# Mutating a minibinder against a bacterial DUF4440 domain-containing protein

The binder covers a patch of this DUF4440 domain-containing protein where helices meet loops. The surface mixes small residues with glutamines, a leucine, a proline and a negatively charged aspartate.

The target sequence is: MQQTDLAPDRTQDIQTLEDLNRHYVRSAEQSDAAWYQEHLAEDFLSSHRDGSIVDRAGFLQRISGPYPGTNLQAVDVQIRLVGELALIHAGFRYKSLDGKWGSGRYTDIYARRQQRWLCVSAHFNRF

The starting design, a 63-residue minibinder, is: SEAERKKRKEIKRLKINLALASAVLANELRAGDGSEANRDLIEALEIQIGRIEARLAEVRASN

Predicted structure:
């Protein structure tokens, strides 16, 4: 069969979203707020373990300061395309400042807007 | 050239990150509660800002 499991444009979308996830994770560790300024939608919201919901401006403020750890890694990454939305389900691991490993999971939702994938929602649960 | 374009993009990125980190620092200085966590964050932000400024100077000096 000449066609694989995914159409060519869906294959490109998966590759783009994989790249976005890598940059998302690296940018958190490096406090690269400029990356988020470019890739978070204006209506972005994130939900956090402490019960807070943080909008785009608040998230940019939170990630503009130093990351409290090292070796931040996404693991077990699963990307699902649902129409013009994409869901990234992933675990993460990190080394805290006291030298102990921590972990958690996140779900990010991207929407295709004006021929770009922008993050519209995130949910983080640190274990 | 592509090299000049990449240099301009990196400068823009660093300037954005500097401005945002500086805004966080200004807020912590103005609105912080004086706690140990508040003081620790201020110190960390000052270090981070210094690193961004140094990197910016390096990029501007490169060919």
């Amino acid at each position: 069969m000449q066609q694989t499991d995914l159409a060519p444009d869906r294959t490109q979308d998966i590759q783009t979203l994989e790249d976005l996830n890598r940059h998302y994770v690296r940018s958190a560790e490096q406090s690269d707020a400029a990356w988020y300024q470019e890739h978070l939608a204006e209506d972005f919201l994130s939900s956090h373990r402490d019960g807070s919901i943080v909008d785009r401006a608040g998230f940019l403020q939170r990630i503009s300061g130093p990351y409290p750890g090292t070796n931040l890694q996404a693991v077990d990454v699963q990307i699902r395309l649902v129409g013009e939305l994409a869901l990234i389900h992933a675990g993460f691991r990190y080394k805290s400042l006291d030298g102990k490993w921590g972990s958690g999971r996140y779900t990010d939702i991207y929407a295709r807007r004006q021929q770009r994938w922008l993050c519209v929602s995130a949910h983080f649960n640190r274990f | 050239s592509e090299a000049e374009r990449k240099k301009r993009k990196e400068i823009k990125r660093l300037k954005i990150n500097l401005a945002l980190a500086s805004a966080v620092l200004a807020n912590e200085l103005r609105a912080g509660d004086g706690s140990e966590a508040n003081r620790d964050l201020i110190e960390a932000l000052e270090i981070q800002i210094g690193r961004i400024e140094a990197r910016l100077a390096e990029v501007r000096a490169s060919n």

At the start, the binder's first helix faces target Asp32, Ala33, Ala34 and Gln61, while its second meets target Ser64, Gly65 and Pro66. All structures here are computer models, and all outcomes are predicted from them rather than measured. Each trial mutates the running best, initially the starting design, and is compared with it.

## Trial 1: L41Q

Problem: What is the expected affinity change for the L41Q variant?

Solution: None to speak of, so the starting design stays. Binder Leu41, on the second helix, only grazes target Pro66, and glutamine does likewise. There is probably little contact to lose.

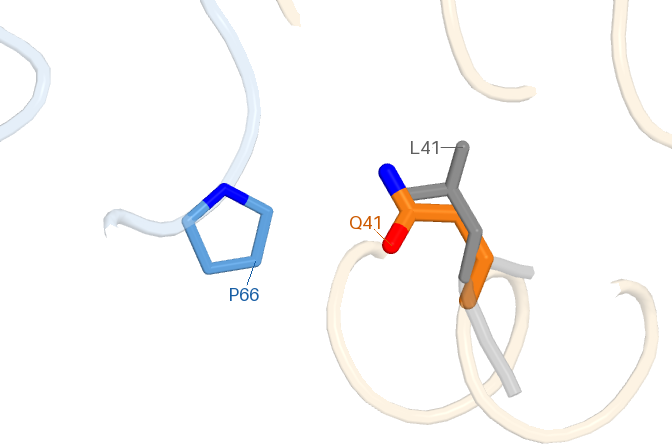
L41Q beside target Pro66, with the old side chain in gray, the new one in orange and the target in blue. Each close-up shows one of several predicted models, with close polar atoms joined by dashes; the discussion ignores those that don't recur across predictions.

## Trial 2: A44L

Problem: Is A44L predicted to improve, impair or maintain binding?

Solution: It is expected to maintain binding and is not kept. On the binder's second helix, Leu44 rests against target Pro66, which alanine only brushes. Binder Gln48 loses its own contact with that proline, so gain and loss may cancel.

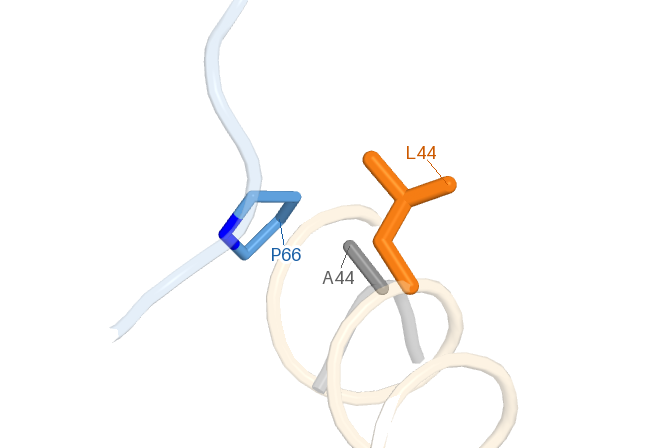
A44L beside target Pro66.

## Trial 3: I16Y+A21G

Problem: How much predicted affinity does I16Y+A21G hold relative to the running best?

Solution: Far less. On the binder's first helix, Ile16 lies against target Ala34 and Ala21 skims target Ser64; the variant cannot be placed reliably. Tyrosine may be too bulky, or glycine may loosen the helix, but the trial cannot separate these effects.

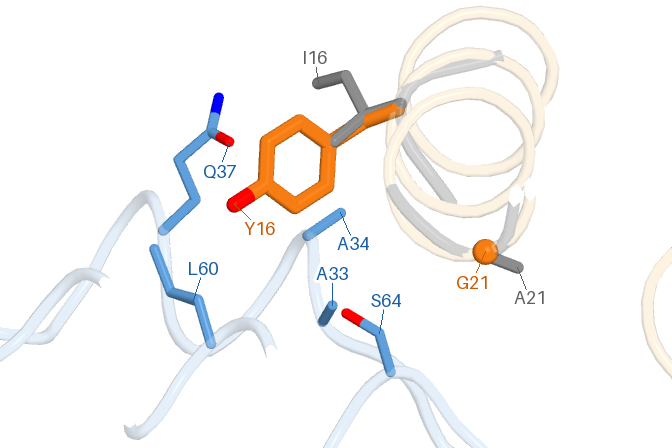
I16Y+A21G overlaid on the earlier pose, with target Ala33, Ala34, Gln37, Leu60 and Ser64.

## Trial 4: N17Y

Problem: What is the predicted verdict on N17Y?

Solution: Detrimental. Binder Asn17, on the first helix, touches and hydrogen-bonds to target Asp32, and also bonds to the backbone of Ala33 and Ala34. With tyrosine, the binder's placement is uncertain. A long aromatic side chain probably cannot reproduce the bonds of a compact amide.

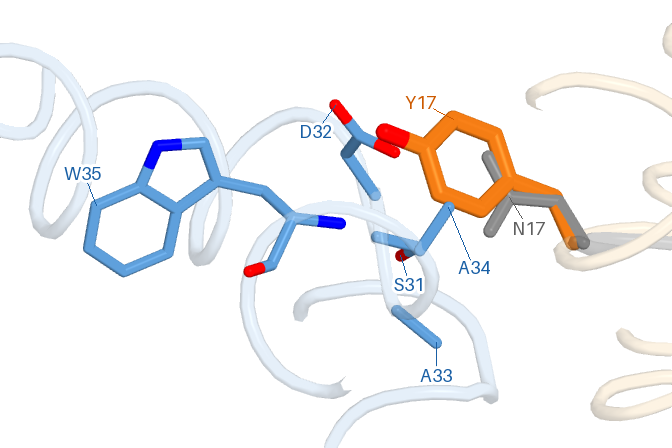
N17Y overlaid on the earlier pose, with target Ser31 through Trp35.

## Trial 5: V24L

Problem: What affinity change is expected from V24L?

Solution: An increase, and V24L joins the running best. Valine and leucine at this first-helix position both lean on target Gln61, so the contacts alone do not explain the gain. Leucine's longer reach may give a closer fit.

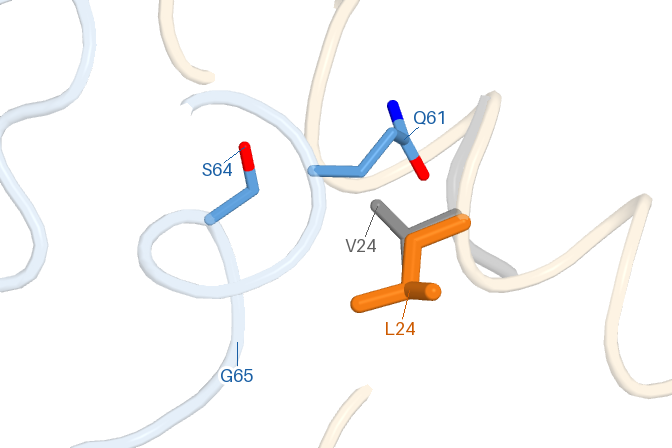
V24L with target Gln61, Ser64 and Gly65.

## Trial 6: L20D

Problem: Is L20D expected to improve, impair or maintain binding?

Solution: It is predicted to impair binding greatly. Binder Leu20, on the first helix, now lightly touches target Ala33, Gln37, Gln61 and Ser64. Aspartate leaves no dependable model of the complex, perhaps because its charge is costly to bury without a positive partner.

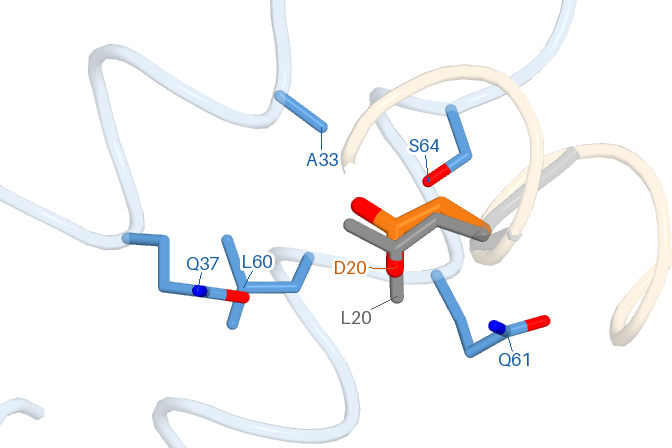
L20D overlaid on the earlier pose, with target Ala33, Gln37, Leu60, Gln61 and Ser64.

## Trial 7: I16A+L20I

Problem: Is I16A+L20I predicted to hold more, less or the same affinity as the running best?

Solution: Far less. Binder Ile16 sits against target Ala34, with Leu20 loosely covering the neighboring surface, and the variant has no trustworthy placement. Alanine removes nonpolar bulk, while isoleucine branches closer to the backbone than leucine; either could spoil the fit.

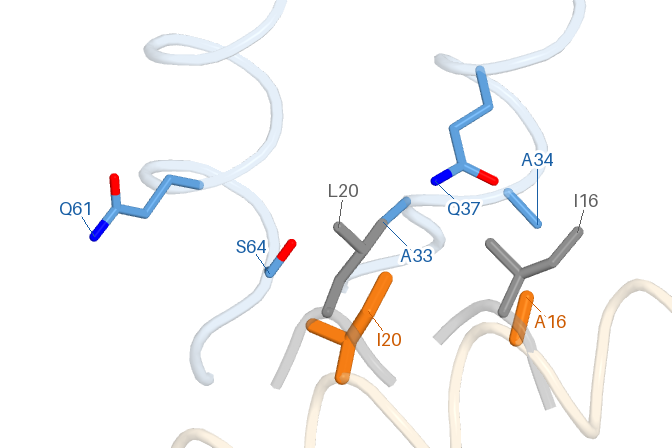
I16A+L20I with target Ala33, Ala34, Gln37, Gln61 and Ser64.

## Trial 8: N17L

Problem: What is the computed verdict on N17L?

Solution: Strongly detrimental, with no clear binding arrangement. Leucine is close in size to binder Asn17, but its side chain cannot hydrogen-bond to target Asp32 or the backbone of Ala33 and Ala34. This suggests that the position needs polar groups as well as the right dimensions.

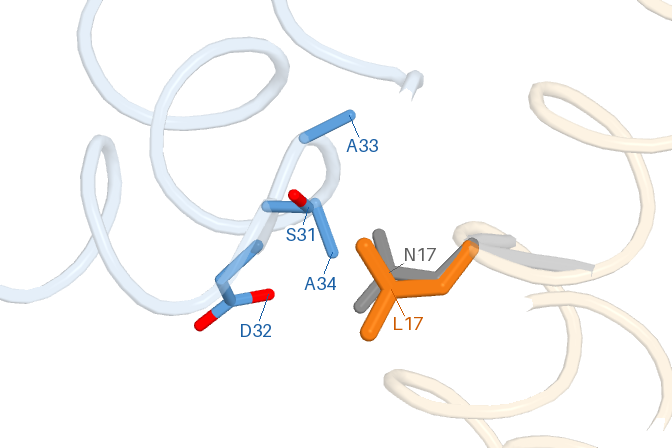
N17L overlaid on the earlier pose, with target Ser31 through Ala34.

## Trial 9: Q48T

Problem: How is affinity expected to change with Q48T?

Solution: It falls steeply. Binder Gln48, on the second helix, hydrogen-bonds to the backbone of target Ser64 and lies along Gly65 and Pro66. The variant's placement is unresolved, and threonine is probably too short to reach that backbone.

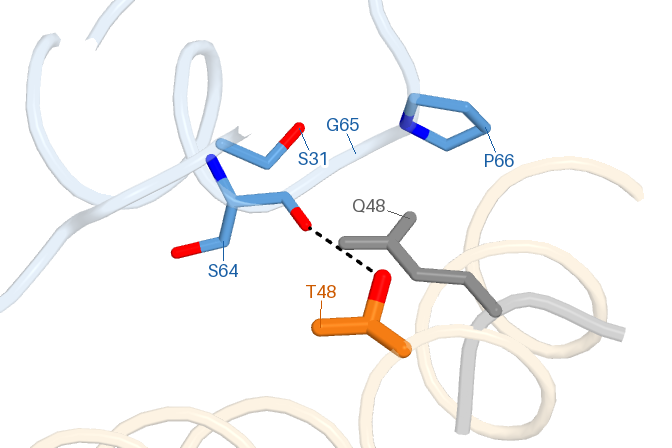
Q48T with target Ser31, Ser64, Gly65 and Pro66.

## Trial 10: L20F

Problem: Is L20F expected to improve, impair or maintain binding?

Solution: It is predicted to improve binding and is carried forward with V24L. Where binder Leu20 makes only glancing contacts, Phe20 settles against target Ala33, Leu60 and Ser64. The broad nonpolar ring appears to fill space that leucine leaves open.

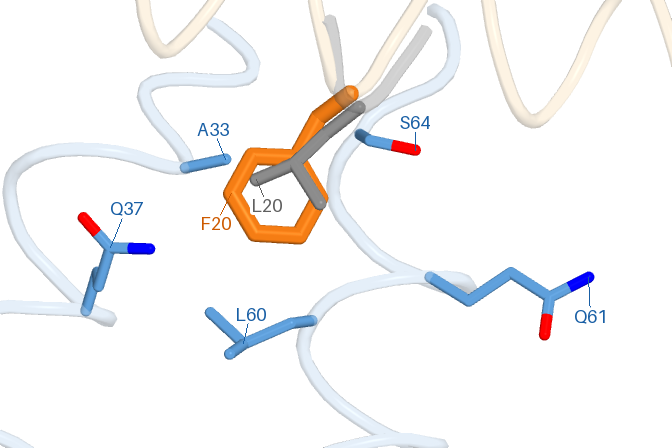
L20F with target Ala33, Gln37, Leu60, Gln61 and Ser64.

## Trial 11: R13M

Problem: How much modelled affinity does R13M hold relative to the running best?

Solution: Far less. Binder Arg13, on the first helix, forms a salt bridge with target Asp32 and touches Ala34. Methionine keeps the Ala34 contact but is uncharged, which points to the missing salt bridge as the cause.

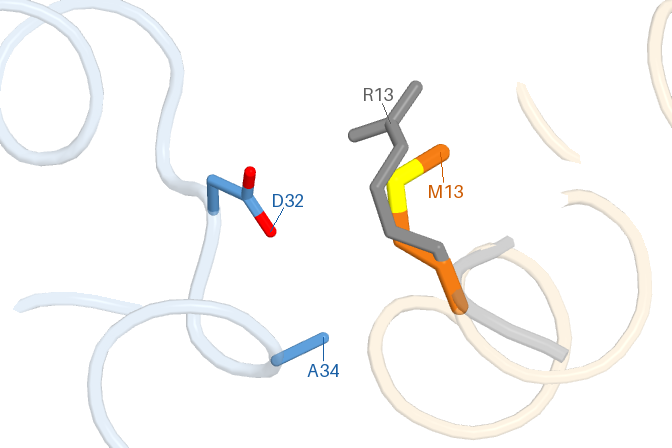
R13M with target Asp32 and Ala34.

## Trial 12: I16S+Q48S

Problem: What is the predicted verdict on I16S+Q48S?

Solution: Strongly detrimental, and the complex cannot be modelled with confidence. Small, polar serine seems a poor substitute both for binder Ile16 against target Ala34 and for binder Gln48 reaching the backbone of target Ser64. Each mutation's share of the loss is unknown.

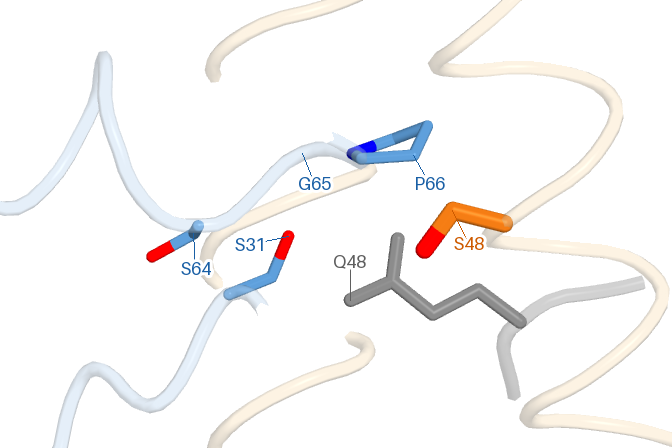
Q48S with target Ser31, Ser64, Gly65 and Pro66.

## Trial 13: L45K

Problem: What is the expected affinity change for the L45K variant?

Solution: A large decrease. Binder Leu45, on the second helix, covers target Pro66. Lysine instead hydrogen-bonds to the backbone of target Ser64, while binder Gln48 loses its bond there. The design thus trades one bond for another and gives up nonpolar packing, which a new contact between binder Ile16 and target Gln37 apparently cannot offset.

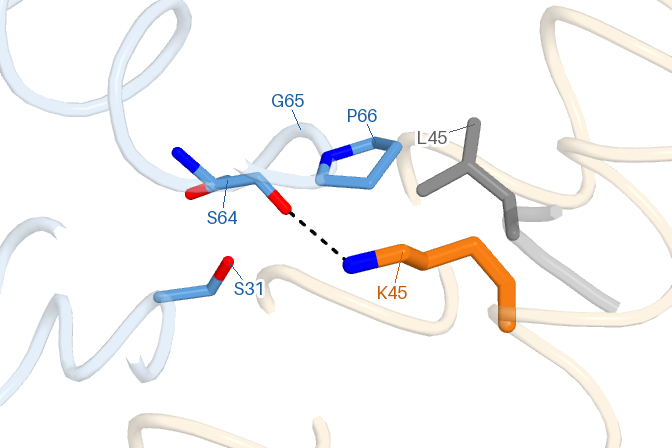
L45K with target Ser31, Ser64, Gly65 and Pro66.

## Trial 14: Q48L

Problem: Is Q48L expected to improve, impair or maintain binding?

Solution: It is predicted to impair binding. Binder Leu48 keeps glutamine's contact with target Gly65 and adds Pro66, but forfeits the hydrogen bond to the Ser64 backbone. That bond seems to be worth more than the extra packing.

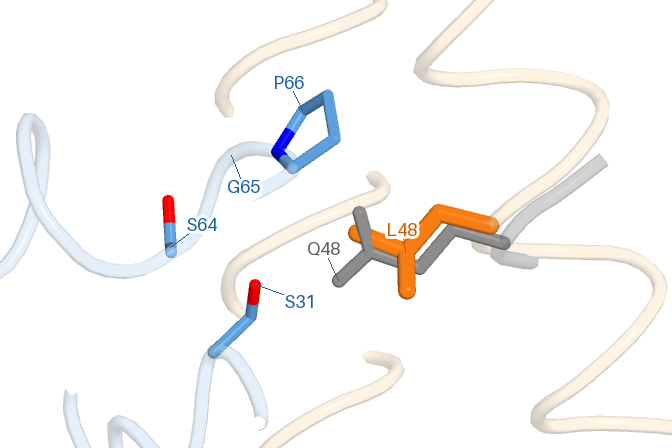
Q48L with target Ser31, Ser64, Gly65 and Pro66.

## Trial 15: N17Y

Problem: With V24L+L20F in place, is N17Y predicted to hold more, less or the same affinity as the running best?

Solution: Far less. Binder Asn17 still bonds to target Asp32 and the backbone of Ala33 and Ala34, and tyrosine again leaves the placement in doubt. The gains farther along the helix do not appear to make those bonds dispensable.

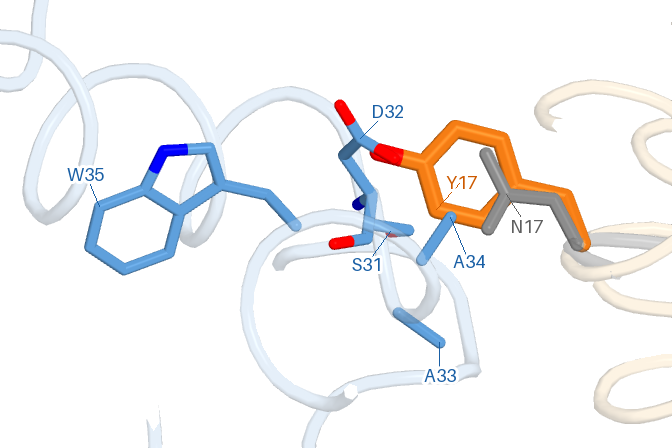
N17Y overlaid on the earlier pose, with target Ser31 through Trp35.

## Trial 16: N17L

Problem: What is the computed verdict on N17L in the V24L+L20F background?

Solution: Strongly detrimental once more, with no reliable complex. As before, the probable cause is that leucine cannot replace the hydrogen bonds from binder Asn17 to target Asp32 and the adjoining backbone.

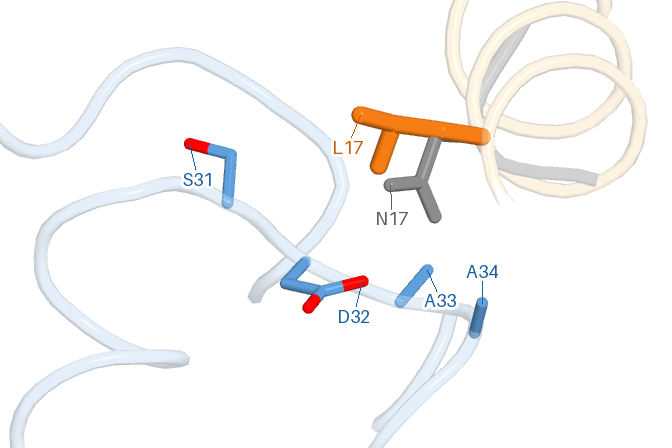
N17L overlaid on the earlier pose, with target Ser31 through Ala34.

## Trial 17: K6E

Problem: What affinity change is expected from K6E?

Solution: None to speak of, and the running best stands. Neither lysine nor glutamate at this early position in the binder's first helix makes lasting contact with the target, which may be why reversing the charge matters so little.

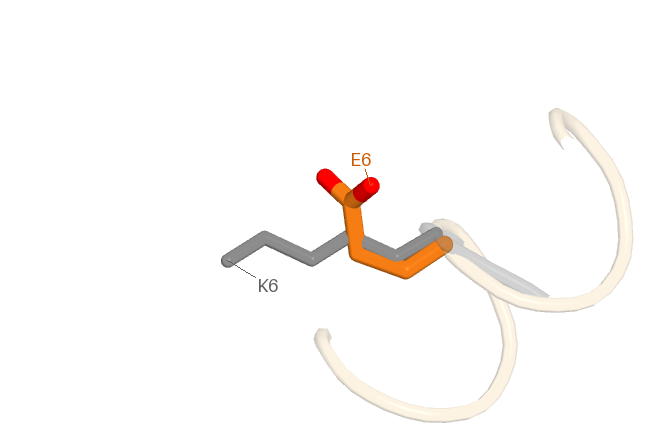
K6E, with no target residue near enough to draw.

## Trial 18: L41Y+E43A

Problem: Is L41Y+E43A predicted to improve, impair or maintain binding?

Solution: It is expected to improve binding, and both second-helix mutations are kept. By now binder Leu41 rests on target Pro66; Tyr41 does too, and binder Gln48 regains its contact with that proline. Binder position 43 has no stable target contact as glutamate or alanine. Aromatic rings often stack well on proline, and alanine favors helices, so either mutation could contribute.

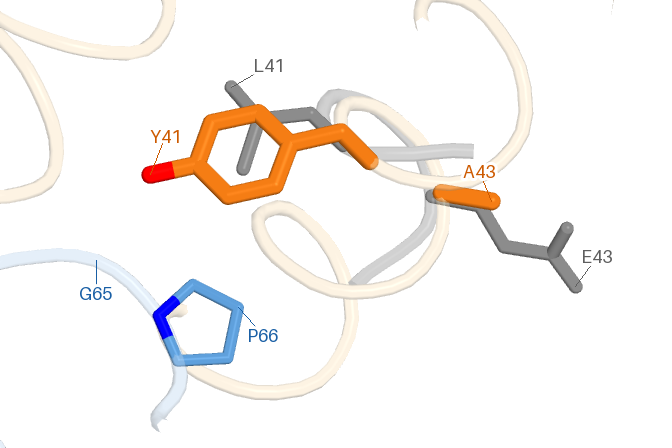
L41Y+E43A with target Gly65 and Pro66.

## Trial 19: K6R

Problem: How much predicted affinity does K6R hold relative to the running best?

Solution: About the same, so binder Lys6 stays. Arginine preserves the charge and, like lysine, finds no consistent partner on the target. Binder Arg13 gains packing against target Asp32, without evident benefit.

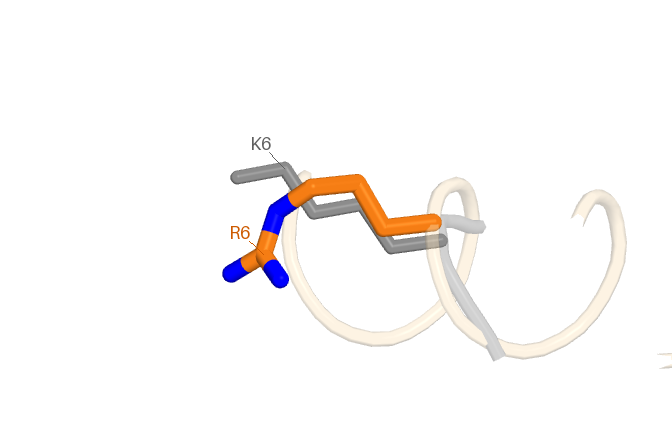
K6R, with no target residue near enough to draw.

## The design with L20F+V24L+L41Y+E43A

The best design overall is: SEAERKKRKEIKRLKINLAFASALLANELRAGDGSEANRDYIAALEIQIGRIEARLAEVRASN

It carries L20F+V24L+L41Y+E43A and is predicted to bind far better than the starting design, with a confidently modelled interface.

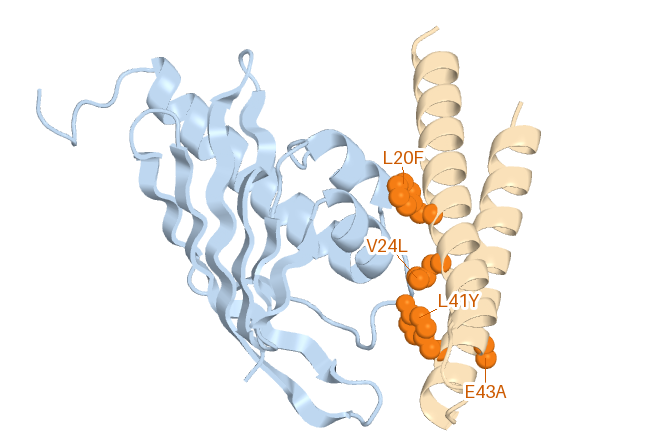
The whole final complex, with the target in pale blue, the binder in pale orange and the side chains that differ from the start as orange spheres.

## What this target wants from a binder

The predictions favor specific polar contacts on both binder helices. Position 13 suits a positive arginine that pairs with target Asp32. Position 17 suits asparagine, whose short amide bonds to Asp32 and the backbone of target Ala33 and Ala34. Position 48 suits the longer amide of glutamine, which reaches the backbone of target Ser64.

Around these, the models favor largely nonpolar packing. On the binder's first helix, that means Ile16 against target Ala34, an aromatic Phe20 against target Ala33, Leu60 and Ser64, and Leu24 against target Gln61. On the second, binder Tyr41, Ala44 and Leu45 gather around target Pro66. The evidence for Ile16 and Tyr41 is less direct, since it comes from paired mutations.

The predictions argue against trading the polar contacts for hydrophobic side chains, shortening binder Gln48, or putting a charge into the packing, as with aspartate at binder position 20 or lysine at 45. They show little to gain from enlarging binder Ala44 to leucine or changing binder Lys6.